The target was CarD, an RNA polymerase-binding transcription factor from bacteria; the chain used may be only one domain of it.

Target sequence: MFKIGEKAVYPAHGVVKIKGIEVKEICGTKKTFYILKVLDGDVTVMVPTDNARTVGLRPVISKKEVARVYQILKSRKKSLNSTNGHQSWNKRYREYAEKLKSGDIFEVATVFKDIFLLQNEKELSFGERRIMENARSLLIKEIAIATNSDESLISEKIERLLNGG

Starting nanobody sequence: QVQLQESGGGLVQAGGSLRLSCAASGNTYSINAMGWYRQAPGKEREFVAGILYSRTYYADSVKGRFTISRDNAKNTVYLQMNSLKPEDTAVYYCAAHTYTPFNEYWGQGTQVTVSS

Modelled complex:
């Protein structure tokens, strides 16, 4: 159960704040909703409290989970999925997009690292740069909240990890 | 949930110039990239130019001739096309990309025709 004022992650929208909890009558049945404010805009989303977990609403990651993200970023190994030599870019793009939409921070970290390593082999296309920067933004925003730190400090930390530091 | 409206296409002589615009409206708060693609008859759609945050990118075939720019206050991107060639003839599509949710939106396209 999320509390009013708590920050959470909603996969399609990123980091949200629980602005309120409201009861609404739908077709003669009372249902309780979280009222979620997306932090990057003026968008408000309503999610039934009894369906919140099913739609992927989750707490912000813990400091232990931040450490696991950092271990993924430090790894010099490409993921097995990115080393499958059969996939066209269009198919790989759809897979990466689904991982970004999922809200699974570890999959987001893996996508980010895979494309970061790819740029050592070739100049990235516009689409690849978009995927990389979206993944970077998702990581920085959630980690900054999880560690109560400025986004700029987290950005610097991530760059050090990717460069071997 | 994002709507794009292109304008500025038309017929122009080789060596001439055109300026395309694309205005984004709707839920534009998480747009972090906008760009132009083109599709000539019988060919696949190809990247022309894009802005990701504050950085610009160009296809090799248009470098030095085309300039992309943005008016952030109006969520509008422009493509200044100079020294146009018949090979630039295509339907030009505007695209906008959001990072939350990670989505992509397309305009209806505007025809650019460059005659010899």
């Amino acid at each position: 159960m999320f509390k009013i004022g708590e920050k959470a992650v909603y996969p399609a929208h990123g980091v949200v704040k629980i602005k309120g909890i409201e009861v609404k009558e739908i077709c003669g049945t009372k249902k309780t909703f979280y009222i979620l404010k997306v932090l990057d805009g003026d968008v408000t989303v309503m999610v039934p409290t009894d369906n919140a977990r099913t739609v992927g609403l989750r707490p912000v990651i813990s400091k232990k989970e931040v450490a696991r993200v950092y271990q993924i970023l430090k790894s010099r190994k490409k993921s097995l999925n990115s080393t499958n030599g059969h996939q066209s870019w269009n198919k790989r793009y759809r897979e990466y997009a689904e991982k970004l939409k999922s809200g699974d921070i570890f999959e987001v970290a893996t996508v980010f690292k895979d494309i970061f390593l790819l740029q050592n082999e070739k100049e990235l296309s516009f689409g690849e740069r978009r995927i990389m920067e979206n993944a970077r933004s998702l990581l920085i925003k959630e980690i900054a909240i999880a560690t109560n730190s400025d986004e700029s400090l987290i950005s610097e930390k991530i760059e050090r990890l990717l460069n071997g530091g | 949930q994002v709507q794009l409206q292109e304008s500025g296409g038309g017929l122009v002589q080789a060596g001439g110039s055109l300026r395309l615009s694309c205005a984004a409206s709707g839920n534009t708060y998480s747009i972090n990239a906008m760009g132009w693609y083109r599709q000539a008859p019988g060919k696949e759609r190809e990247f022309v130019a894009g802005i990701l945050y504050s950085r610009t990118y160009y296809a090799d075939s248009v470098k030095g001739r085309f300039t992309i720019s943005r008016d952030n206050a109006k969520n509008t991107v422009y493509l200044q096309m100079n020294s146009l060639k018949p090979e630039d003839t295509a339907v030009y599509y505007c695209a906008a990309h959001t990072y939350t949710p990670f989505n992509e939106y397309w305009g209806q396209g505007t025809q650019v025709t460059v005659s010899s």

Every structure and every effect on binding described here was computed by a model, and none was measured in a laboratory. Residues are numbered sequentially along each chain.

The first step tried Y57S + F102T. In the starting model, the binder's Tyr57, in the CDR2 loop, packed on the target's Phe126 and Arg129. Its Phe102, in CDR3, sat against Tyr93, Ala97, Leu100, Ile131 and Asn134 of the target. The pair was predicted to weaken binding greatly, so the starting design remained the current lead. No reliable placement emerged for either new residue. Threonine is smaller than phenylalanine and has no aromatic ring, so lost packing at 102 probably contributed, though the two mutations were not separated.

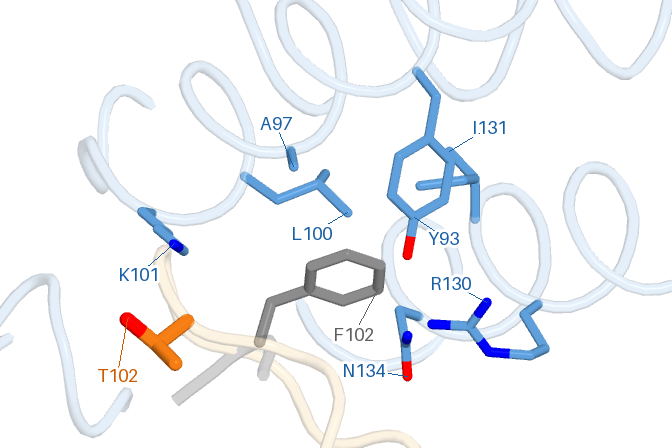
F102T, with the old side chain in gray, the new one in orange and target residues including Tyr93, Leu100 and Ile131 in blue; the variant is laid onto the earlier design's pose. Throughout, dashed lines are the polar contacts of just the one model drawn; the text counts only contacts that most of the models share.

The second step was Y29R + F102K. Tyr29, in the binder's CDR1, packed on the target's Val38, Asp40, Gly41 and Val43, while Phe102 held the helical contacts already described. Predicted affinity was far lower, and the current lead did not change. Again the model could not settle on a dependable interface. Lysine would have brought positive charge close to the target's Lys101 and Arg130, a likely source of repulsion, but the share owed to Y29R is unknown.

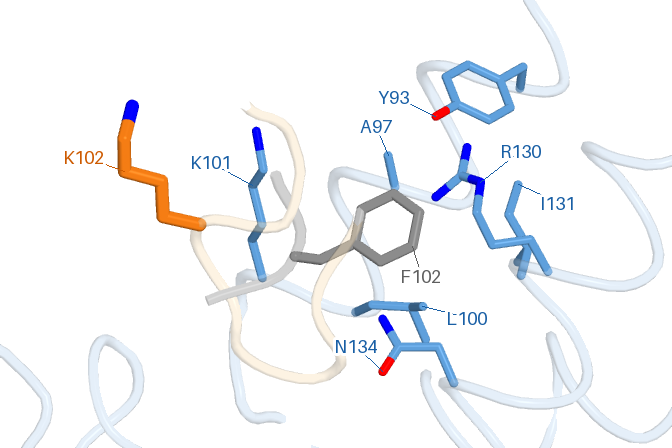
F102K beside target residues Tyr93, Ala97, Leu100, Lys101 and Arg130.

Next came Y29E + Y53F. Tyr29 still rested on Val38, Asp40, Gly41 and Val43; Tyr53, in CDR2, made only slight contact with the target's Glu133 and Ser137. This combination was also predicted to bind much more weakly, and neither mutation was kept. Its contacts could not be assigned with confidence. Glutamate at 29 would have placed a negative charge near the target's negative Asp40, which may have been unfavorable.

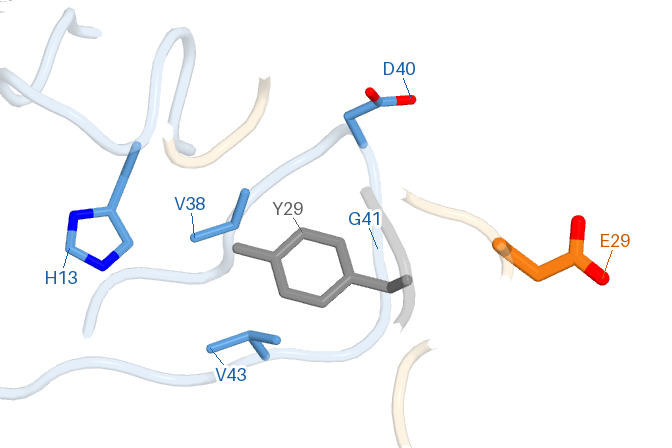
Y29E near target residues Val38, Asp40, Gly41 and Val43.

The fourth step, T100N + P101S, changed two neighbors in CDR3. Thr100 used its side chain to hydrogen-bond to the backbone of the target's His13 and Gly14, and also packed on His13. Pro101 packed on Ala12. Predicted affinity was lower, by a plain but not drastic margin, and the current lead stood. Asn100 kept the bond to His13 but not the one to Gly14, while Ser101 still packed on Ala12 and added a backbone-to-backbone hydrogen bond with it. Nearby, Phe102 gave up Ala97 and Ile131 for Lys101 and Leu138. That shift in packing may have cost more than the new bond returned.

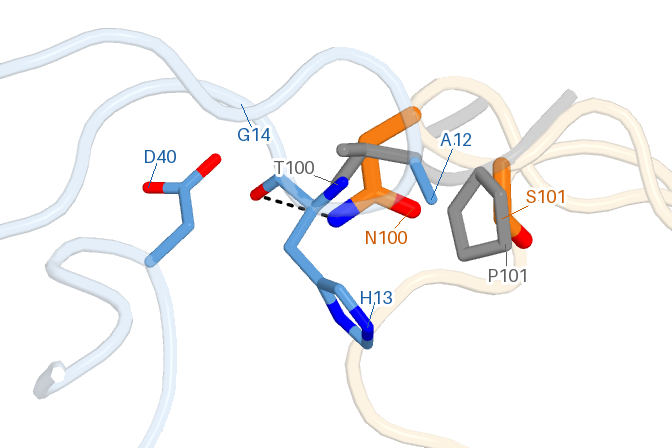
T100N + P101S near target residues Ala12, His13 and Gly14.

The fifth step was Y29W + M34Y. Tyr29 covered Val38, Asp40, Gly41 and Val43, and Met34, also in CDR1, only grazed the target's Phe126. The pair was predicted to strengthen binding, and both mutations entered the current lead. Trp29 packed on the same four target residues as the tyrosine had, and Tyr34 still just grazed Phe126. Tryptophan's larger aromatic surface could have helped, but the list of contacts did not change and so does not explain the gain.

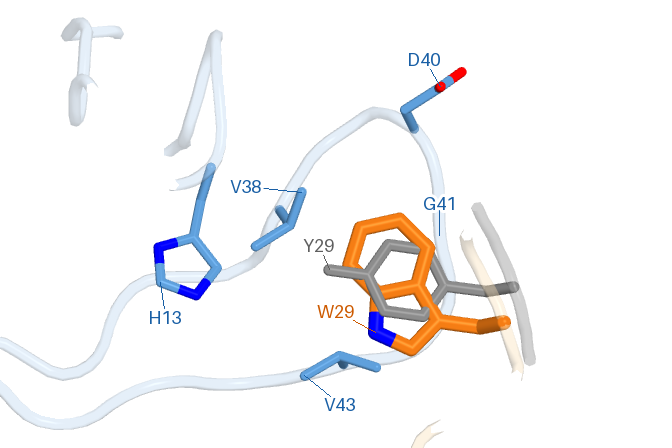
Y29W over target residues Val38, Asp40, Gly41 and Val43.

With Trp29 and Tyr34 in place, the sixth step tested I51Y + F102N. Ile51, in CDR2, lightly touched Phe126, and Phe102 remained packed on Tyr93, Ala97, Leu100, Ile131 and Asn134. Binding was predicted to be far weaker, so the current lead kept both original residues. No trustworthy pose was found. Asparagine is polar and much smaller than phenylalanine, a poor match for this largely nonpolar surface, although the larger Tyr51 may also have interfered.

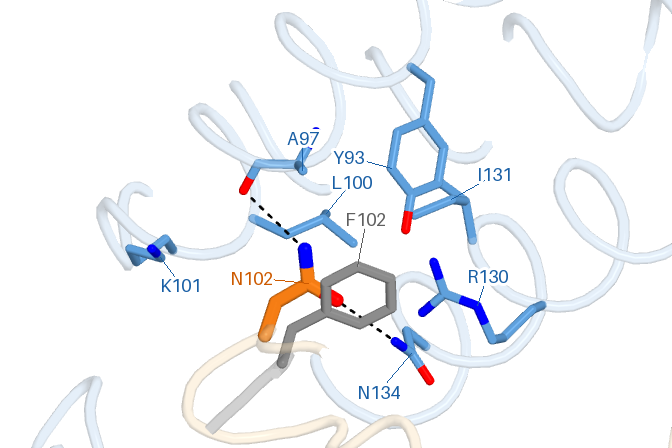
F102N beside target residues Tyr93, Ala97, Leu100 and Ile131.

I51S + R55Y followed, both in CDR2. Ile51 had its slight contact with Phe126, and Arg55 formed a salt bridge with the target's Glu133. The computed result was a large loss of affinity, and the current lead was left as it was. The variant's contacts could not be modelled reliably. Tyrosine carries no positive charge and could not replace the salt bridge, which may be part of the reason.

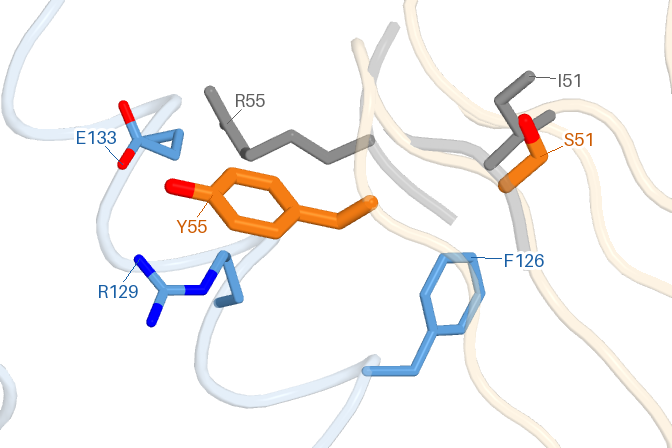
I51S + R55Y near target residues Phe126, Arg129 and Glu133.

In the eighth step, W29Y + Y57D, the first mutation restored the starting residue at 29, where Trp29 packed on Val38, Asp40, Gly41 and Val43. The second replaced Tyr57, which packed on Phe126 and Arg129. Predicted affinity was essentially unchanged, and the current lead retained Trp29 and Tyr57. Tyr29 covered the same four residues, while Asp57 kept only Phe126. Arg55 now packed on Arg129 and Tyr99 on Lys141, but Thr100 lost its bond to the His13 backbone. These gains and losses may have roughly offset one another.

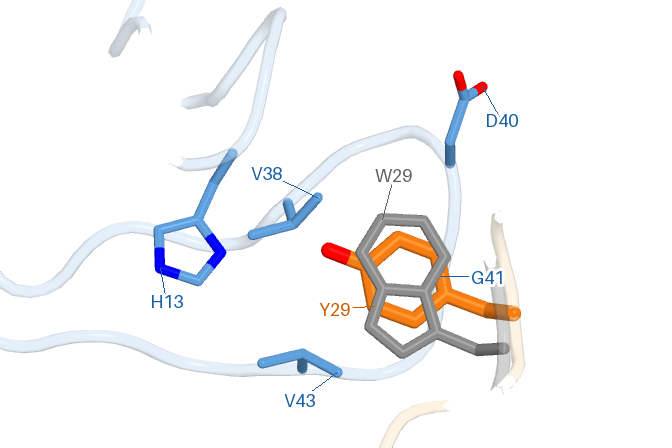
W29Y over target residues Val38, Asp40, Gly41 and Val43.

The next step paired Y99W + P101S in CDR3. Tyr99 hydrogen-bonded to the target's Asp40 and packed on it, while its backbone bonded to Asn134; Pro101 packed on Ala12. The mutations were predicted to weaken binding severely, and the current lead carried on without them. Trp99 packed on Asp40, Ser137 and Lys141 but made neither hydrogen bond, and Thr100 lost its bond to the His13 backbone. Ser101 still packed on Ala12. The broader packing probably did not make up for the missing polar contacts.

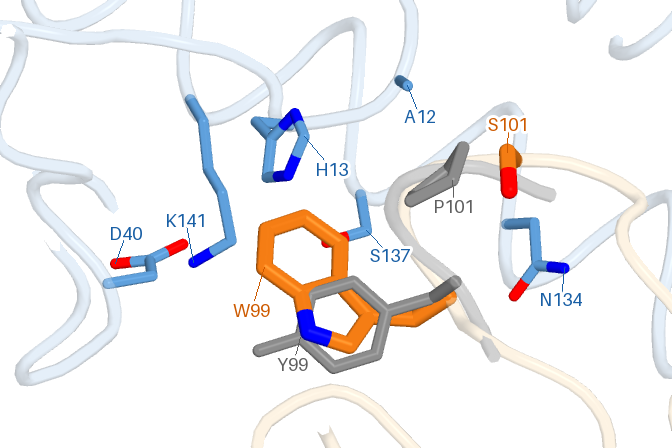
Y99W + P101S near target residues Ala12, Asp40, Asn134 and Lys141.

Step ten was Y34R + L52A. Tyr34 brushed against Phe126, and Leu52, in CDR2, packed on the target's Arg129, Arg130 and Glu133. Predicted affinity fell steeply, and the current lead was unaltered. No convincing interface was produced. Alanine offers much less surface than leucine, so weakened packing at 52 is a reasonable suspect, with Arg34's added charge another.

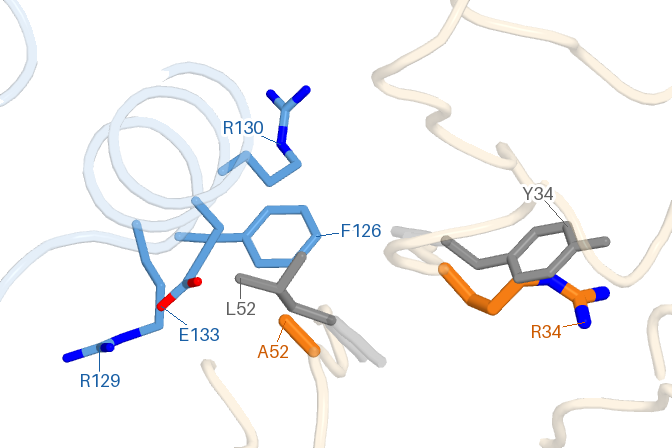
Y34R + L52A near target residues Phe126, Arg129, Arg130 and Glu133.

G50S + Y57W came next, both in CDR2. Gly50 lay close to Phe126 with only slight contact, and Tyr57 packed on Phe126 and Arg129. The double mutant was predicted to bind far less well, so neither residue was replaced in the current lead. The model gave no firm contacts for it. Both new side chains are larger than the old ones, and crowding near Phe126 is a possible cause.

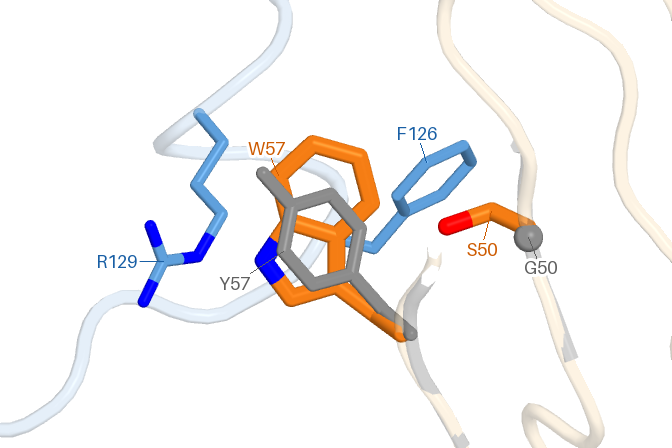
G50S + Y57W near target residues Phe126 and Arg129, with the variant laid onto the earlier design's pose.

The twelfth step joined G50S + Y99W. Gly50 again made only light contact with Phe126, while Tyr99 offered its hydrogen bond and packing to Asp40 and its backbone bond to Asn134. A large drop in affinity was predicted, and the current lead was retained. This time the new contacts could not be resolved. Tryptophan's different size and polar group may not have suited the place tyrosine occupied, but Ser50 could equally have been responsible.

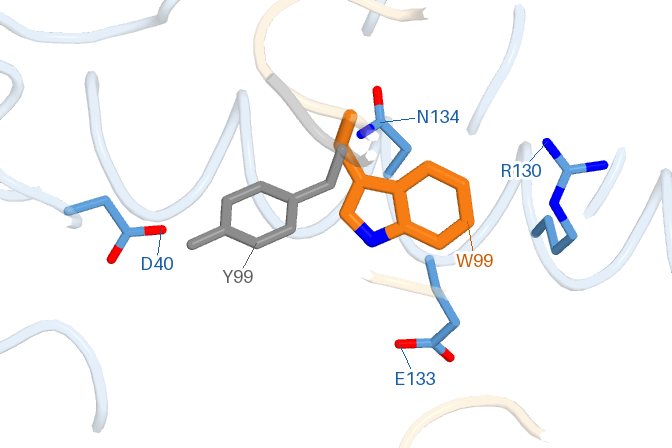
Y99W near target residues Asp40, Arg130, Glu133 and Asn134, with the variant laid onto the earlier design's pose.

L52K + F102L was tried next. Leu52 packed on Arg129, Arg130 and Glu133; Phe102 filled its site among Tyr93, Ala97, Leu100, Ile131 and Asn134. Binding was again predicted to be much weaker, leaving the current lead intact. The modelled complex was too uncertain to read. Lys52 would have put positive charge beside two target arginines, a likely penalty; Leu102 stayed nonpolar but lacked the aromatic ring.

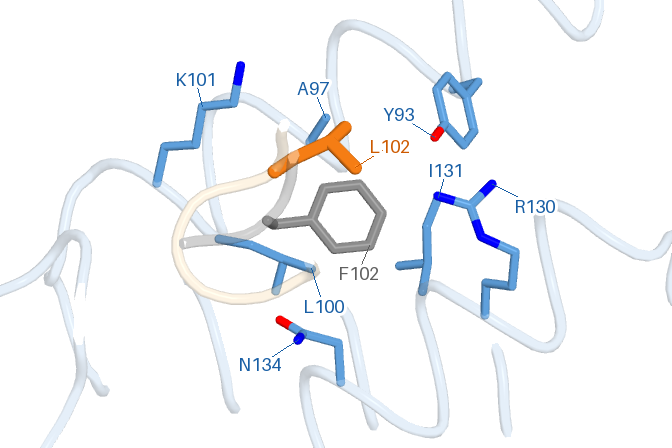
F102L beside target residues Tyr93, Leu100, Lys101 and Ile131, with the variant laid onto the earlier design's pose.

In step fourteen, L52W + T98L, Leu52 once more started from Arg129, Arg130 and Glu133. Thr98, in CDR3, had only marginal contact with Asn134. The computed affinity was far lower, and the current lead was not updated. No dependable contacts could be given for either new residue. Tryptophan is considerably bulkier than leucine and may not have fitted, though T98L cannot be excluded as the cause.

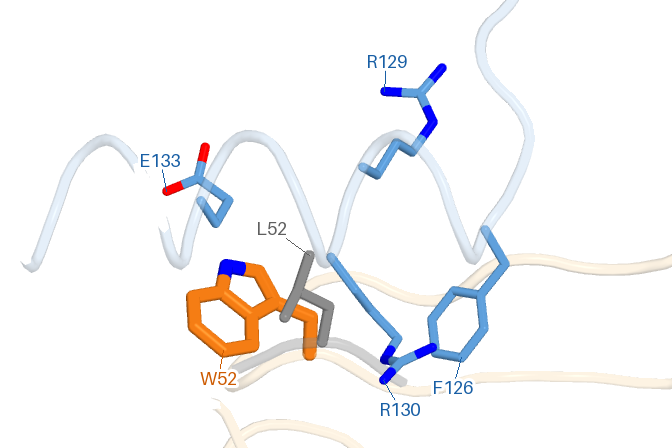
L52W near target residues Phe126, Arg129, Arg130 and Glu133, with the variant laid onto the earlier design's pose.

The fifteenth step was I51F + Y99F. Ile51 grazed Phe126, and Tyr99 kept its hydrogen bond to Asp40, its packing there and its backbone bond to Asn134. The pair was predicted to weaken binding greatly, so the current lead persisted. The binder was now placed differently on the target: Phe99 packed on the target's Phe33 and Pro48, and Phe51 barely met Cys27. Phenylalanine lacks tyrosine's hydroxyl and could not remake the side-chain bond to Asp40, which may have helped destabilize the original pose.

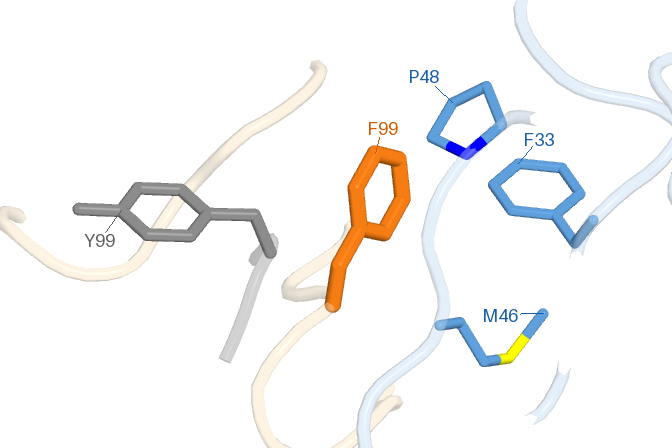
Y99F near target residues Phe33, Met46 and Pro48, with the old binder laid onto the new pose.

Step sixteen made H97F + N103D in CDR3. His97 hydrogen-bonded to and packed on the target's Arg130, while Asn103 had little contact with Lys101. The mutations were predicted to strengthen binding, and both joined Trp29 and Tyr34 in the current lead. Phe97 packed on Phe126 as well as Arg130, and Asp103 formed a salt bridge with Lys101. Leu52 also gained Phe126, while Trp29 gave up Asp40. Added aromatic packing and paired opposite charges plausibly explain the gain, but their shares are unknown.

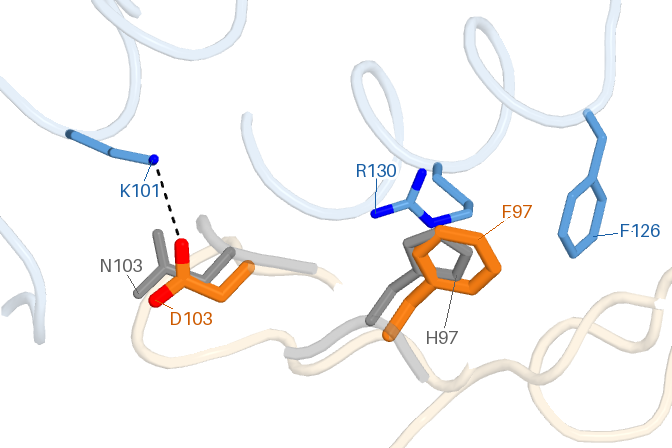
H97F + N103D near target residues Lys101, Phe126 and Arg130.

G35E + Y57F came after that. Gly35, in CDR1, made faint contact with Phe126, and Tyr57 packed on Phe126 and Arg129. Predicted affinity was much lower, and the current lead kept Gly35 and Tyr57. The interface could not be placed confidently. Glutamate introduced a large, charged side chain where glycine had none, a likely disturbance, while Y57F removed only a hydroxyl.

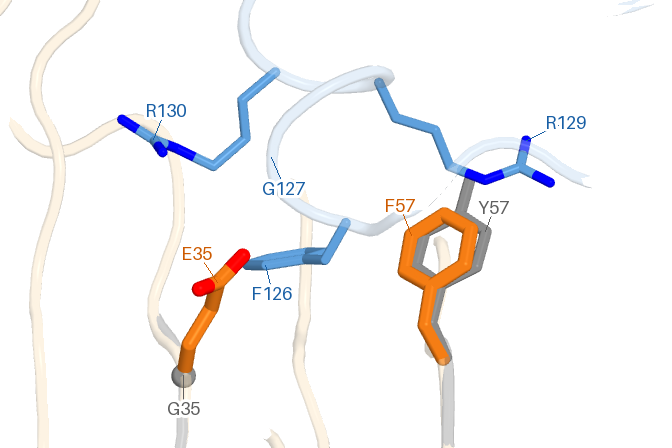
G35E + Y57F near target residues Phe126, Gly127, Arg129 and Arg130, with the variant laid onto the earlier design's pose.

The last step was L52A + Y53A in CDR2. Leu52 now packed on Phe126, Arg129 and Arg130, and Tyr53 packed on Glu133. The double mutant was predicted to bind far more weakly, so the current lead stayed in place. Ala52 only skimmed Phe126, and Ala53 had no steady contact. Tyr57 gained packing on Ser125 and a hydrogen bond to Arg129, and Tyr99 reached Glu133. However, Tyr99 and Thr100 lost their bonds to the backbones of Asp40 and His13, and Phe102 left Arg130. The lost side-chain surface probably loosened the interface.

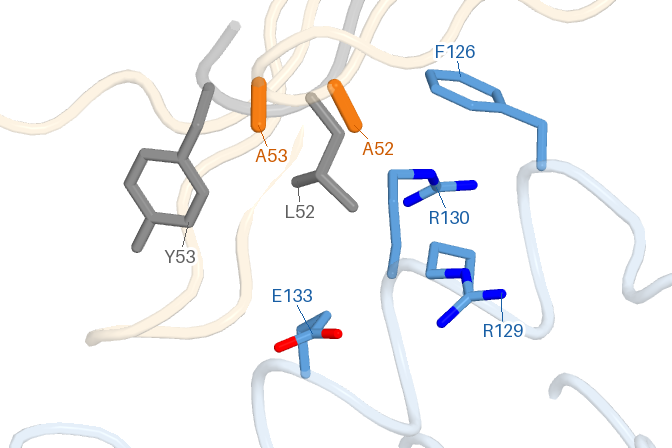
L52A + Y53A near target residues Phe126, Arg129, Arg130 and Glu133.

The best design overall was therefore the start plus Y29W + M34Y + H97F + N103D. Its predicted affinity was far higher than the start's, though confidence in its modelled interface was only moderate.

Final nanobody sequence: QVQLQESGGGLVQAGGSLRLSCAASGNTWSINAYGWYRQAPGKEREFVAGILYSRTYYADSVKGRFTISRDNAKNTVYLQMNSLKPEDTAVYYCAAFTYTPFDEYWGQGTQVTVSS

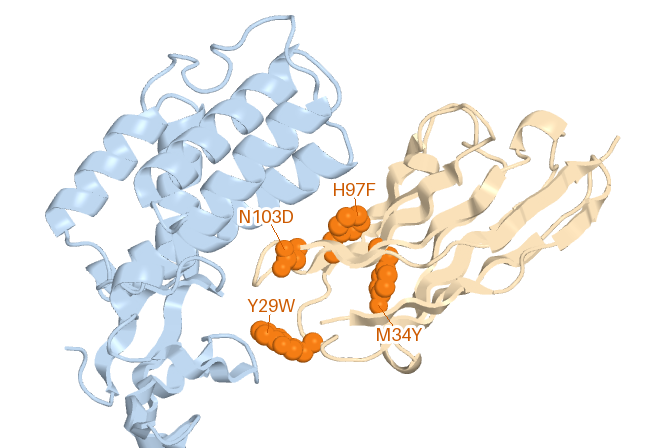
The whole final complex, with the target in pale blue, the binder in pale orange and the side chains that differ from the start as orange spheres.

For this target, the predictions favored a large aromatic at binder position 102, set against Tyr93, Ala97, Leu100 and Ile131. Threonine, lysine, asparagine and leucine all accompanied large losses there, though always with a second mutation. Position 52 favored leucine against Phe126, Arg129 and Arg130: alanine failed with two different partners, and lysine and tryptophan with one each. Tyrosine was favored at 99, where it could bond to Asp40; tryptophan and phenylalanine did poorly in every pairing.

At position 29, an aromatic suited the patch around Val38, Gly41 and Val43. Tryptophan's advantage over tyrosine remained uncertain, because reverting it alongside Y57D changed little. Phenylalanine at 97 and aspartate at 103 were favored as a pair, serving Phe126 and Arg130 and the positive Lys101 respectively. Thr100 and Pro101 were best left alone, although their mutations were never tested singly. Position 57 gave no clear rule, since aspartate was tolerated in one pairing while serine, tryptophan and phenylalanine appeared in failed ones.

The predictions advised against adding positive charge near Lys101, Arg129 and Arg130, negative charge near Asp40, or side chains at Gly35 and Gly50. Each of these cautions rests on combined mutations, so each is a lead to test singly rather than a settled rule.